User: How can an antibody grip a surface that mixes charged side chains with a loop rich in histidine and cysteine? The target is ribonuclease P protein component 4 from Candidatus Woesearchaeota.

Target: MNYHGVMRRKQKAVFRIIAKSRVNRLFSLAGEVASADLRLADLYVGRALKVAQKFNIQLTSPQKRLYCKHCHSFMLPSVSARIRLQHGKVVYFCKRCRHMMRIPYIKPRTEN

Starting Fv: VH: QVQLQQSGPELVKPGASVKISCKASGYTFTGHDISWVKQRPGEGPEWIGRIEPSDGDTSSTGKFKDKATLTADKSSNTAYIHLSSLTSEDSAVYFCARHGLGNSLGYWGQGTTLTVSS VL: DIQMTQSPASLSASVGEAVTITCRLSENVDYFLAWYQQKQGKSPQLLVYRGSELEEGVPSRFSGSGSGTQFSLKINSLQPEDFGTYYCQHGYGRTLTFGGGTKLEIK

This is the structural model for those sequences.
């Protein structure tokens, strides 16, 4: 492995850490503005998704539940999304594109 | 980079069936819906339907309900459209396209020409 | 079904001119409207999404505007590569629909 290959991997790792922090902040900003400006929340989500794709950042499960996987709009409960438990699944209904995201319900285990 | 690579051209007889493939790469396959679009020569694009690869859920227009069946194979990152009972009206270019922001279609396959000829 | 009317159906213009293409819808689609350019024999290429957001790599002479039931695509200072066919597309609700198209030809 040549010396330049080692240096490029170190820089790439630093850029990914910075990019991950930026993705986290963009999702946080989307949540902060959504009730006042849903359009701006959508713009923050869109930018977060583009940064994540560019730097190959894996989104967390909570982050993936903040936007509709079909149209990628921010999901603000009761305003732009409806959340229901139906037939053993958590159903996120996006009011913007009228599609559903169905997440299997996993009952929390309790100690005996 | 995001790519959608479609299977090659098809020449088939009336009454036959055909299956066109769309192999996706450069992104997480289950993270985006795939649409299929029909375009006859000299005409505009016509949306057939969409599939959610994660669970196989589909939506389509009533026009294509009995004509087209959409499926996806997560293990090969490939979406399919199955067209049945072919007639000359089915001769067209068929595109697959990946959904993005606002249900826009930002990435398209190269198209697959289907010719139905007796 | 949401009906879409794209106008004009064809348009002749010279390099350097500005043109505007309009898409009208029978129902409010919020801002879920996209614009595409298609060259003969090629796949459509996304220009604008969500009414006014420019796709990466698309020249700034393209701009989208509107919301609800009426949207426009404007091309300032036409270039030779801008001639082709343009389509609007809504993505509101469970279905997607394309407009009838606008063929932009060199005068």
């Amino acid at each position: 492995m040549n010396y330049h290959g080692v240096m490029r991997r170190k820089q790439k790792a630093v850029f990914r850490i910075i990019a991950k922090s930026r993705v986290n902040r963009l999702f946080s900003l989307a949540g902060e503005v959504a009730s006042a400006d849903l359009r701006l929340a959508d713009l923050y989500v869109g930018r977060a998704l583009k940064v994540a794709q560019k730097f190959n950042i894996q989104l967390t499960s909570p982050q993936k539940r903040l936007y509709c996987k079909h149209c990628h709009s921010f999901m603000l409960p009761s305003v732009s999304a409806r959340i229901r438990l139906q037939h053993g699944k958590v159903v996120y209904f996006c009011k913007r594109c009228r599609h559903m995201m169905r997440i299997p319900y996993i009952k929390p285990r309790t100690e005996n | 980079q995001v790519q959608l690579q479609q299977s090659g051209p098809e020449l088939v007889k009336p009454g036959a069936s055909v299956k066109i493939s769309c192999k996706a790469s450069g992104y997480t396959f289950t993270g985006h819906d795939i649409s299929w679009v029909k375009q006859r020569p000299g005409e505009g694009p016509e949306w057939i339907g969409r599939i959610e690869p994660s669970d196989g859920d589909t939506s389509s227009t009533g026009k294509f309900k009995d004509k087209a069946t959409l499926t996806a194979d997560k293990s090969s990152n490939t979406a399919y459209i199955h067209l049945s009972s072919l007639t000359s009206e089915d001769s067209a270019v068929y595109f697959c396209a990946r959904h993005g922001l606002g249900n826009s279609l930002g990435y398209w396959g190269q198209g697959t020409t289907l010719t139905v000829s007796s | 079904d949401i009906q879409m009317t794209q106008s004009p159906a064809s348009l002749s213009a010279s390099v350097g001119e500005a043109v505007t293409i309009t898409c009208r819808l029978s129902e409010n689609v919020d801002y879920f409207l996209a614009w595409y350019q298609q060259k003969q024999g090629k796949s459509p290429q996304l220009l604008v999404y969500r009414g006014s957001e420019l796709e990466e790599g698309v020249p700034s002479r393209f701009s989208g505007s509107g919301s609800g039931t009426q949207f426009s695509l404007k091309i300032n200072s036409l270039q030779p590569e801008d001639f082709g066919t343009y389509y609007c597309q809504h993505g509101y609700g469970r279905t997607l629909t394309f407009g009838g198209g606008t063929k932009l030809e060199i005068k």

Expert: It must repay the cost of stripping water from those groups through complementary charge and shape. All structures and binding changes here are computed predictions, not observations. H: and L: mark the antibody's heavy and light chains, target residues have no prefix, and numbering is sequential along each chain.

User: L:Gly51 has no steady target contact. Would mutating L:glycine 51 to alanine hurt the binder's grip?

Expert: No, predicted binding holds steady. Alanine makes no lasting contact either, though neighbouring L:Arg50 gains a hydrogen bond to the His72 backbone. The parent sequence stays.

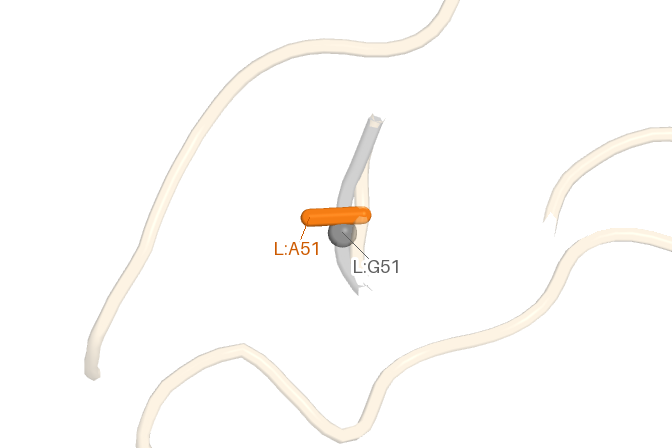
L:glycine 51 to alanine, old side chain gray and new orange, with no target residue (otherwise blue) close enough to draw. In every panel, a dashed line is a polar contact in that particular model; some don't hold up in repeat predictions, and the text doesn't count them.

User: H:Asp57 lacks steady contacts, while L:Tyr31 lies against Arg39 and Asp42, hydrogen bonding to the latter. Does changing H:aspartate 57 to tyrosine and L:tyrosine 31 to tryptophan favour binding or disfavour it?

Expert: It strongly disfavours predicted binding. No reliable bound structure emerges, so contacts cannot explain the loss or single out either mutation.

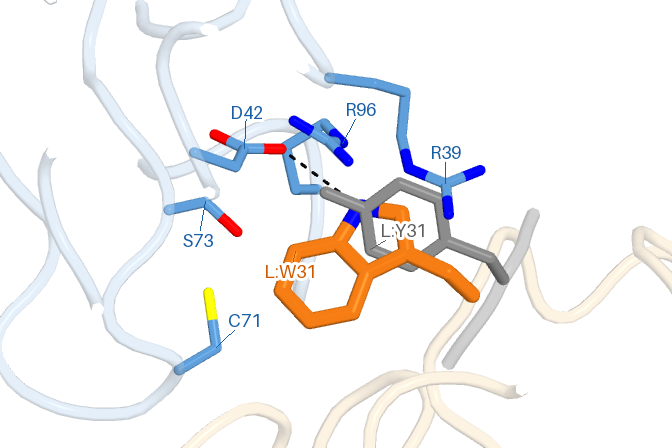
L:tyrosine 31 to tryptophan, with Arg39, Asp42 and Arg96.

User: H:Asn103 touches Cys71, and L:Phe32 touches Arg96. How do H:asparagine 103 to glycine and L:phenylalanine 32 to leucine together affect recognition?

Expert: Modelled recognition looks essentially the same, so neither is kept. Glycine only grazes His70 and Cys71, while L:Leu32 meets Cys71 and Cys97, possibly compensating.

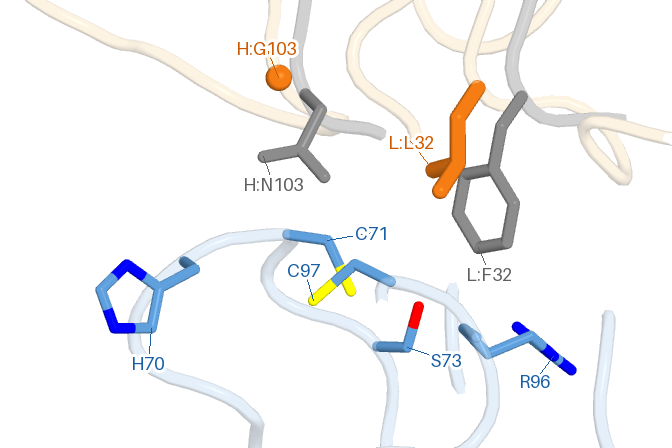
H:asparagine 103 to glycine and L:phenylalanine 32 to leucine, with Cys71, Arg96 and Cys97.

User: With only H:asparagine 103 to leucine, at that Cys71 contact, is the design stronger or weaker than the parent sequence?

Expert: Stronger, by prediction, and it becomes the parent sequence. Leucine rests against His70 and Cys71, and H:Leu101 gains Leu49, although H:Arg50 and H:Glu52 lose contacts. A hydrocarbon is probably cheaper to bury here than an amide.

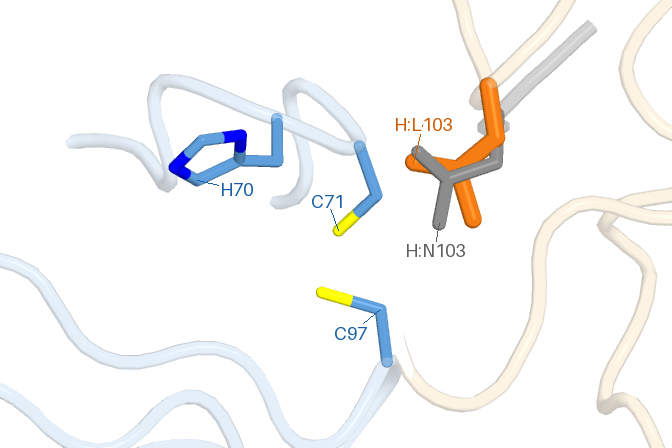
H:asparagine 103 to leucine, with His70, Cys71 and Cys97.

User: L:Asp30 forms a salt bridge with Arg96. Would L:aspartate 30 to leucine hurt the grip?

Expert: Yes, predicted binding weakens greatly. Leucine touches Arg96 but cannot pair with its charge, and the backbone hydrogen bond between H:Gly102 and Cys71 disappears. Packing seems a poor substitute.

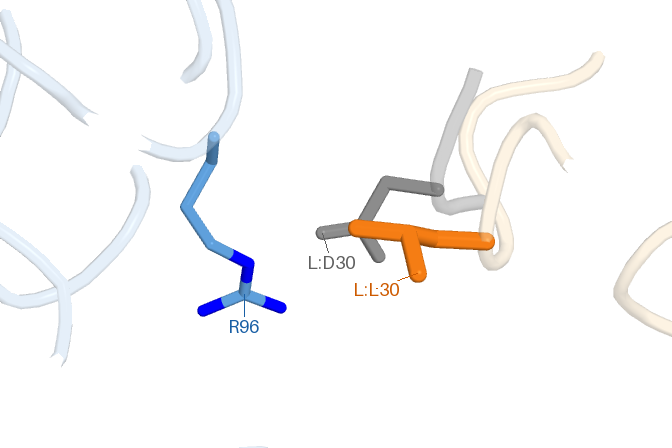
L:aspartate 30 to leucine, with Arg96.

User: H:Leu101 contacts Gly46, Leu49, Lys50 and His72; L:Tyr31 holds Arg39 and Asp42. Does H:leucine 101 to phenylalanine with L:tyrosine 31 to phenylalanine favour binding or disfavour it?

Expert: It disfavours it in the model. H:Phe101 keeps Leu49 and His72, while L:Phe31, lacking the hydroxyl that bonds Asp42, merely brushes Arg39 and Arg96. Hydrogen bonds elsewhere rearrange too, and either mutation could be responsible.

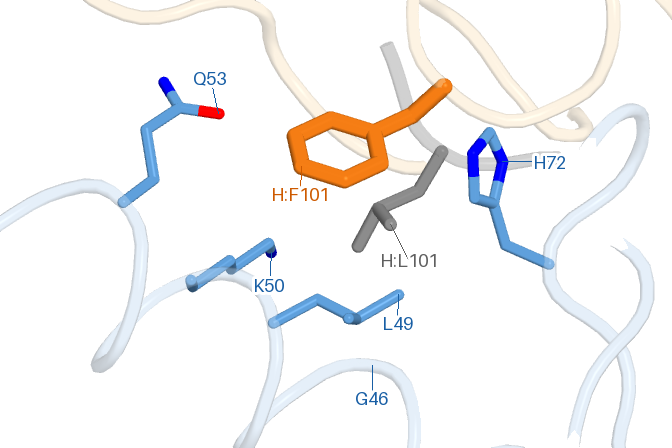
H:leucine 101 to phenylalanine, with Gly46, Leu49, Lys50 and His72.

User: L:Glu55 forms a salt bridge with Lys50. What does L:glutamate 55 to threonine do to recognition?

Expert: Predicted recognition suffers. Short, neutral threonine loses the bridge, and H:Leu101 slips off Leu49 and Lys50. A new hydrogen bond from L:Tyr49 to Lys50 apparently cannot compensate.

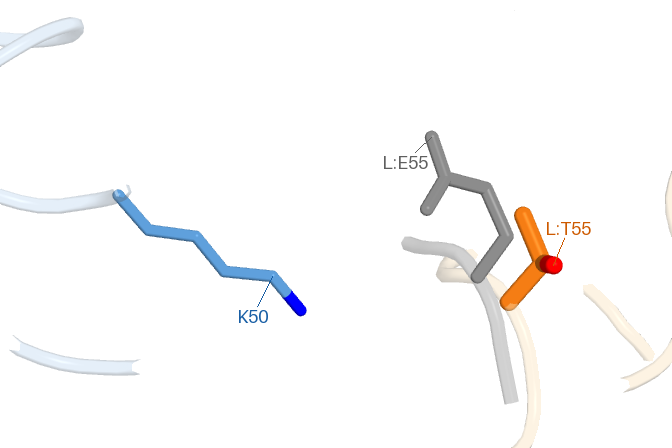
L:glutamate 55 to threonine, with Lys50.

User: H:Glu52 pairs with the charge of Lys69, and L:Tyr92 touches Cys97 and Arg98. Is a design with H:glutamate 52 to tyrosine and L:tyrosine 92 to glutamate stronger or weaker?

Expert: Stronger, as computed, and both mutations join the parent sequence. H:Tyr52 lies against His70, which H:Leu103 releases, while L:Glu92 has no steady partner. Ring packing may help, as may negative charge near a basic patch, but their contributions are not separated.

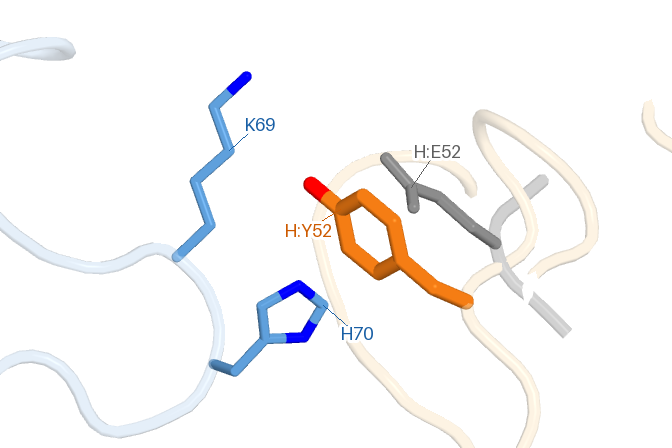
H:glutamate 52 to tyrosine, with Lys69 and His70.

User: H:Leu103 now contacts Cys71 and Cys97, and L:Tyr31 still holds Arg39 and Asp42. Would H:leucine 103 to methionine with L:tyrosine 31 to leucine hurt the grip?

Expert: Yes, binding is expected to weaken. Methionine keeps only Cys71, and L:Leu31 only Arg39. Losing the Cys97 packing, the Asp42 hydrogen bond or both could explain it.

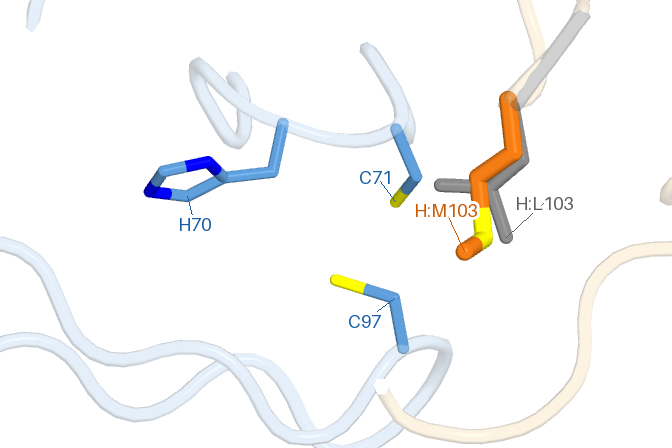
H:leucine 103 to methionine, with His70, Cys71 and Cys97.

User: Framework residue L:Tyr49 just grazes Lys50. Does L:tyrosine 49 to valine favour binding or disfavour it?

Expert: Neither, the prediction suggests, so tyrosine stays. Valine has no stable contact. L:Arg50 loses hydrogen bonds to the target backbone, perhaps offset by L:Tyr31 bonding to Arg96 and L:Glu53 meeting Leu43.

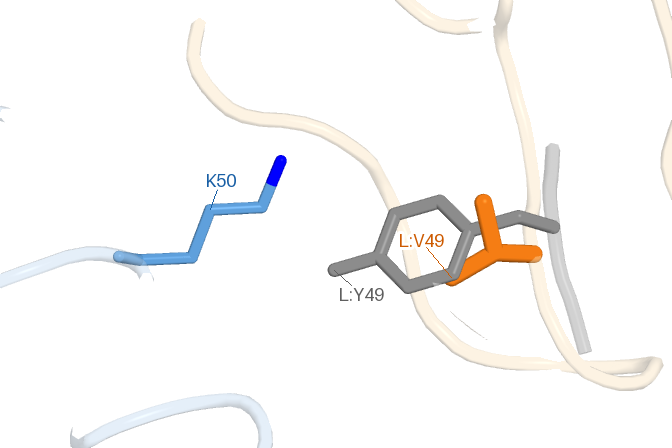
L:tyrosine 49 to valine, with Lys50.

User: H:Leu101, in the third heavy-chain loop, spans Gly46, Lys50 and His72. How does H:leucine 101 to threonine affect recognition?

Expert: Modelled recognition suffers. Threonine touches and hydrogen bonds to His72 but loses the helix residues Gly46 and Lys50, and L:Arg50 releases the Cys71 and His72 backbone. Nonpolar reach seems worth more than the new bond.

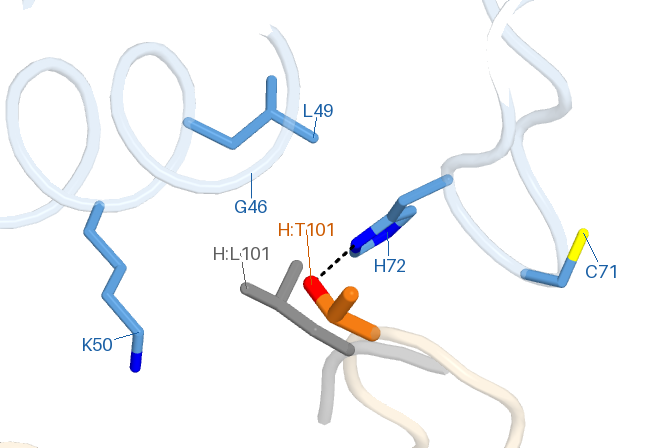
H:leucine 101 to threonine, with Gly46, Lys50 and His72.

User: L:Gly93 skims Cys97, Arg98 and His99. Does L:glycine 93 to tyrosine make a stronger or weaker binder?

Expert: A weaker one, by prediction. Tyrosine contacts His70, Cys97 and His99 and adds a backbone hydrogen bond with Cys97, while L:Arg94 loses His99. These contacts do not readily explain the decline.

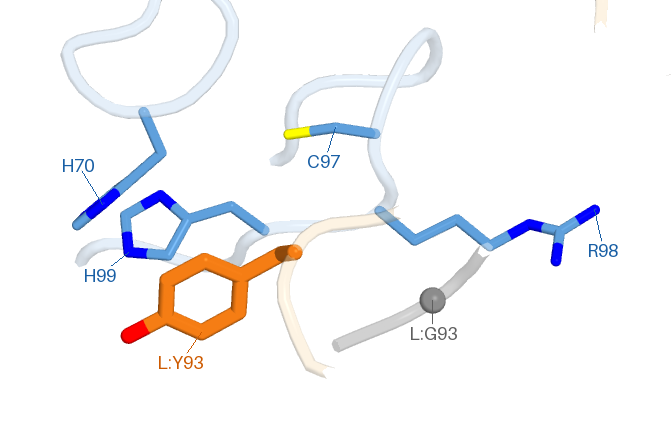
L:glycine 93 to tyrosine, the old binder overlaid on the new pose, with His70, Cys97, Arg98 and His99.

User: Would H:leucine 103 to proline, at the contact with Cys71 and Cys97, hurt the grip?

Expert: Yes, computed binding weakens. Proline scarcely reaches Cys71, and L:Phe32 loses that cysteine too. Its compact ring probably underfills the space and may constrain the loop.

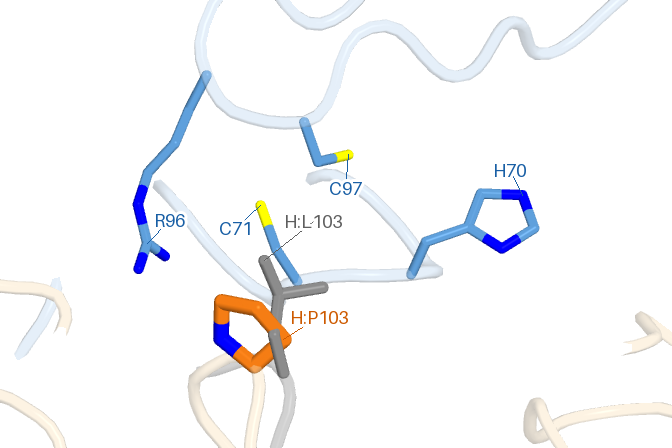
H:leucine 103 to proline, with His70, Cys71, Arg96 and Cys97.

User: At the same cysteine contact, does reverting H:leucine 103 to asparagine favour binding or disfavour it?

Expert: It heavily disfavours predicted binding. Asparagine retains Cys71 but not Cys97, and L:Arg50 loses its bonds to Cys71 and His72, although L:Gly93 and L:Arg94 gain hydrogen bonds. This supports a preference for nonpolar bulk here.

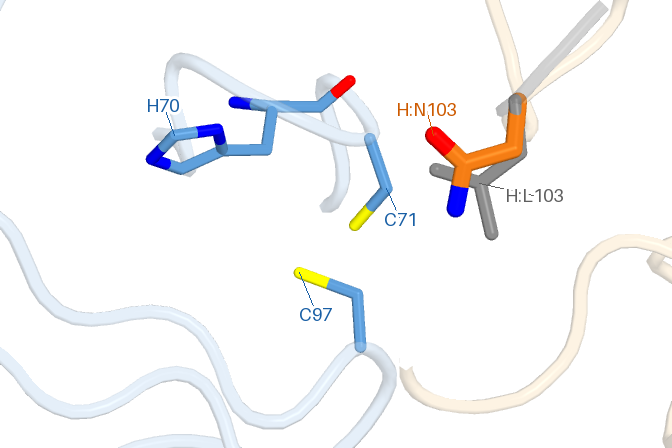
H:leucine 103 to asparagine, with His70, Cys71 and Cys97.

User: H:Tyr52 rests on His70. What does H:tyrosine 52 to phenylalanine do to recognition?

Expert: Predicted recognition looks essentially unchanged. Phenylalanine contacts His70 and Lys69, suggesting the hydroxyl is dispensable. The parent sequence keeps tyrosine.

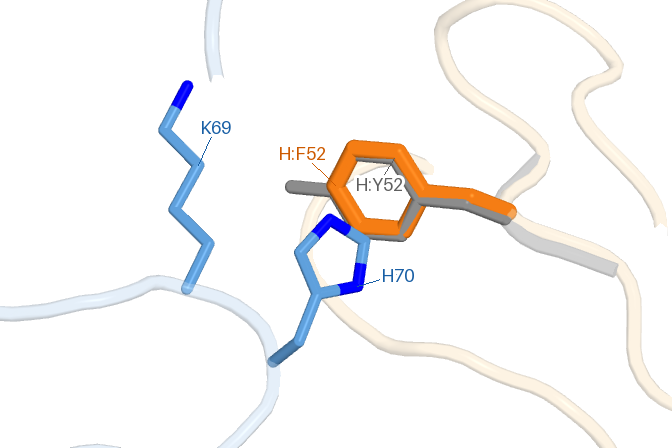
H:tyrosine 52 to phenylalanine, with Lys69 and His70.

User: H:Thr58 has no steady contact, while H:Leu103 covers Cys71 and Cys97. Is a design with H:threonine 58 to isoleucine and H:leucine 103 to asparagine stronger or weaker?

Expert: Far weaker in the model. Isoleucine finds no partner, and asparagine touches only Cys71. Asparagine alone also causes a large loss, so it is the likely cause.

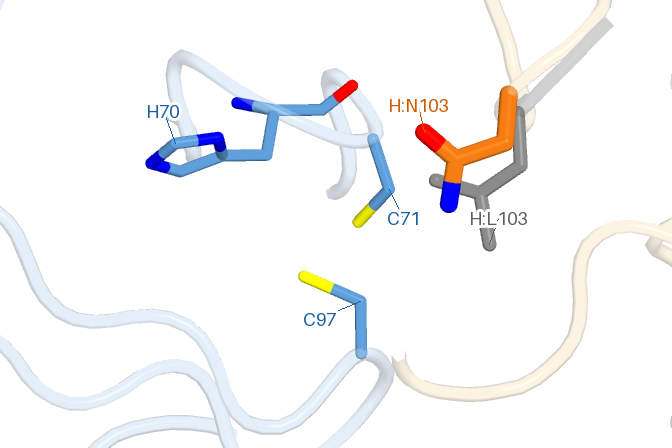
H:leucine 103 to asparagine, with His70, Cys71 and Cys97.

User: Would H:leucine 103 to isoleucine, at those cysteines, with L:aspartate 30 to glycine, at the Arg96 salt bridge, hurt the grip?

Expert: Yes, expected binding weakens. Isoleucine keeps only Cys71, and glycine leaves Arg96 without that bridge. Either loss could matter.

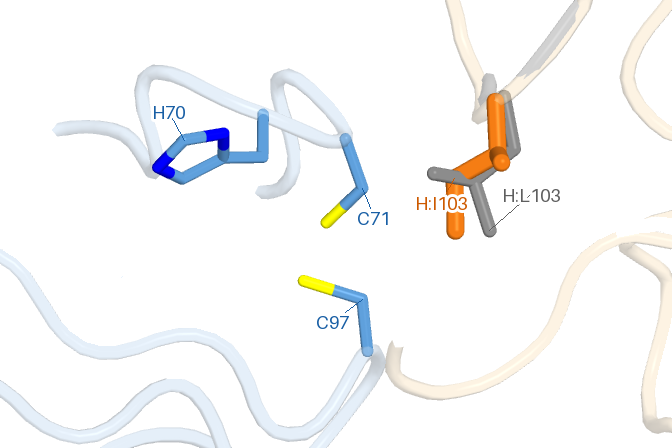
H:leucine 103 to isoleucine, with His70, Cys71 and Cys97.

User: Which design is best overall?

Expert: The one combining H:asparagine 103 to leucine, H:glutamate 52 to tyrosine and L:tyrosine 92 to glutamate. It is predicted to bind far better than the start, with a confidently modelled interface.

Final Fv: VH: QVQLQQSGPELVKPGASVKISCKASGYTFTGHDISWVKQRPGEGPEWIGRIYPSDGDTSSTGKFKDKATLTADKSSNTAYIHLSSLTSEDSAVYFCARHGLGLSLGYWGQGTTLTVSS VL: DIQMTQSPASLSASVGEAVTITCRLSENVDYFLAWYQQKQGKSPQLLVYRGSELEEGVPSRFSGSGSGTQFSLKINSLQPEDFGTYYCQHGEGRTLTFGGGTKLEIK

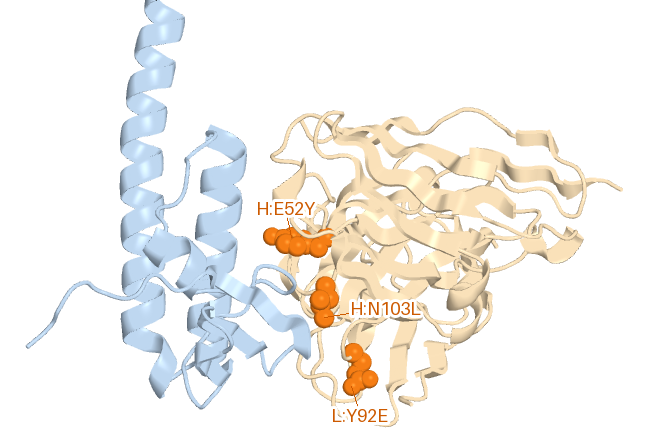
The final complex, target pale blue and binder pale orange, with mutated side chains as orange spheres.

User: What does this target want from a binder?

Expert: The predictions favour a nonpolar centre, with H:Leu103 on Cys71 and Cys97 and H:Leu101 across Gly46, Lys50 and His72. Between them, H:Gly102 bonds to the Cys71 backbone. At H:52, tyrosine and phenylalanine serve about equally against His70.

Around that centre, they favour acids facing basic residues: L:Asp30 with Arg96, and L:Glu55 with Lys50. L:Arg50 bonds to the target backbone and L:Tyr31 to Asp42. Every design replacing that tyrosine fares worse, though each carries another mutation.

They disfavour removing those acids, putting asparagine or proline at H:103 or threonine at H:101, and placing tyrosine at L:93, even where new contacts appear.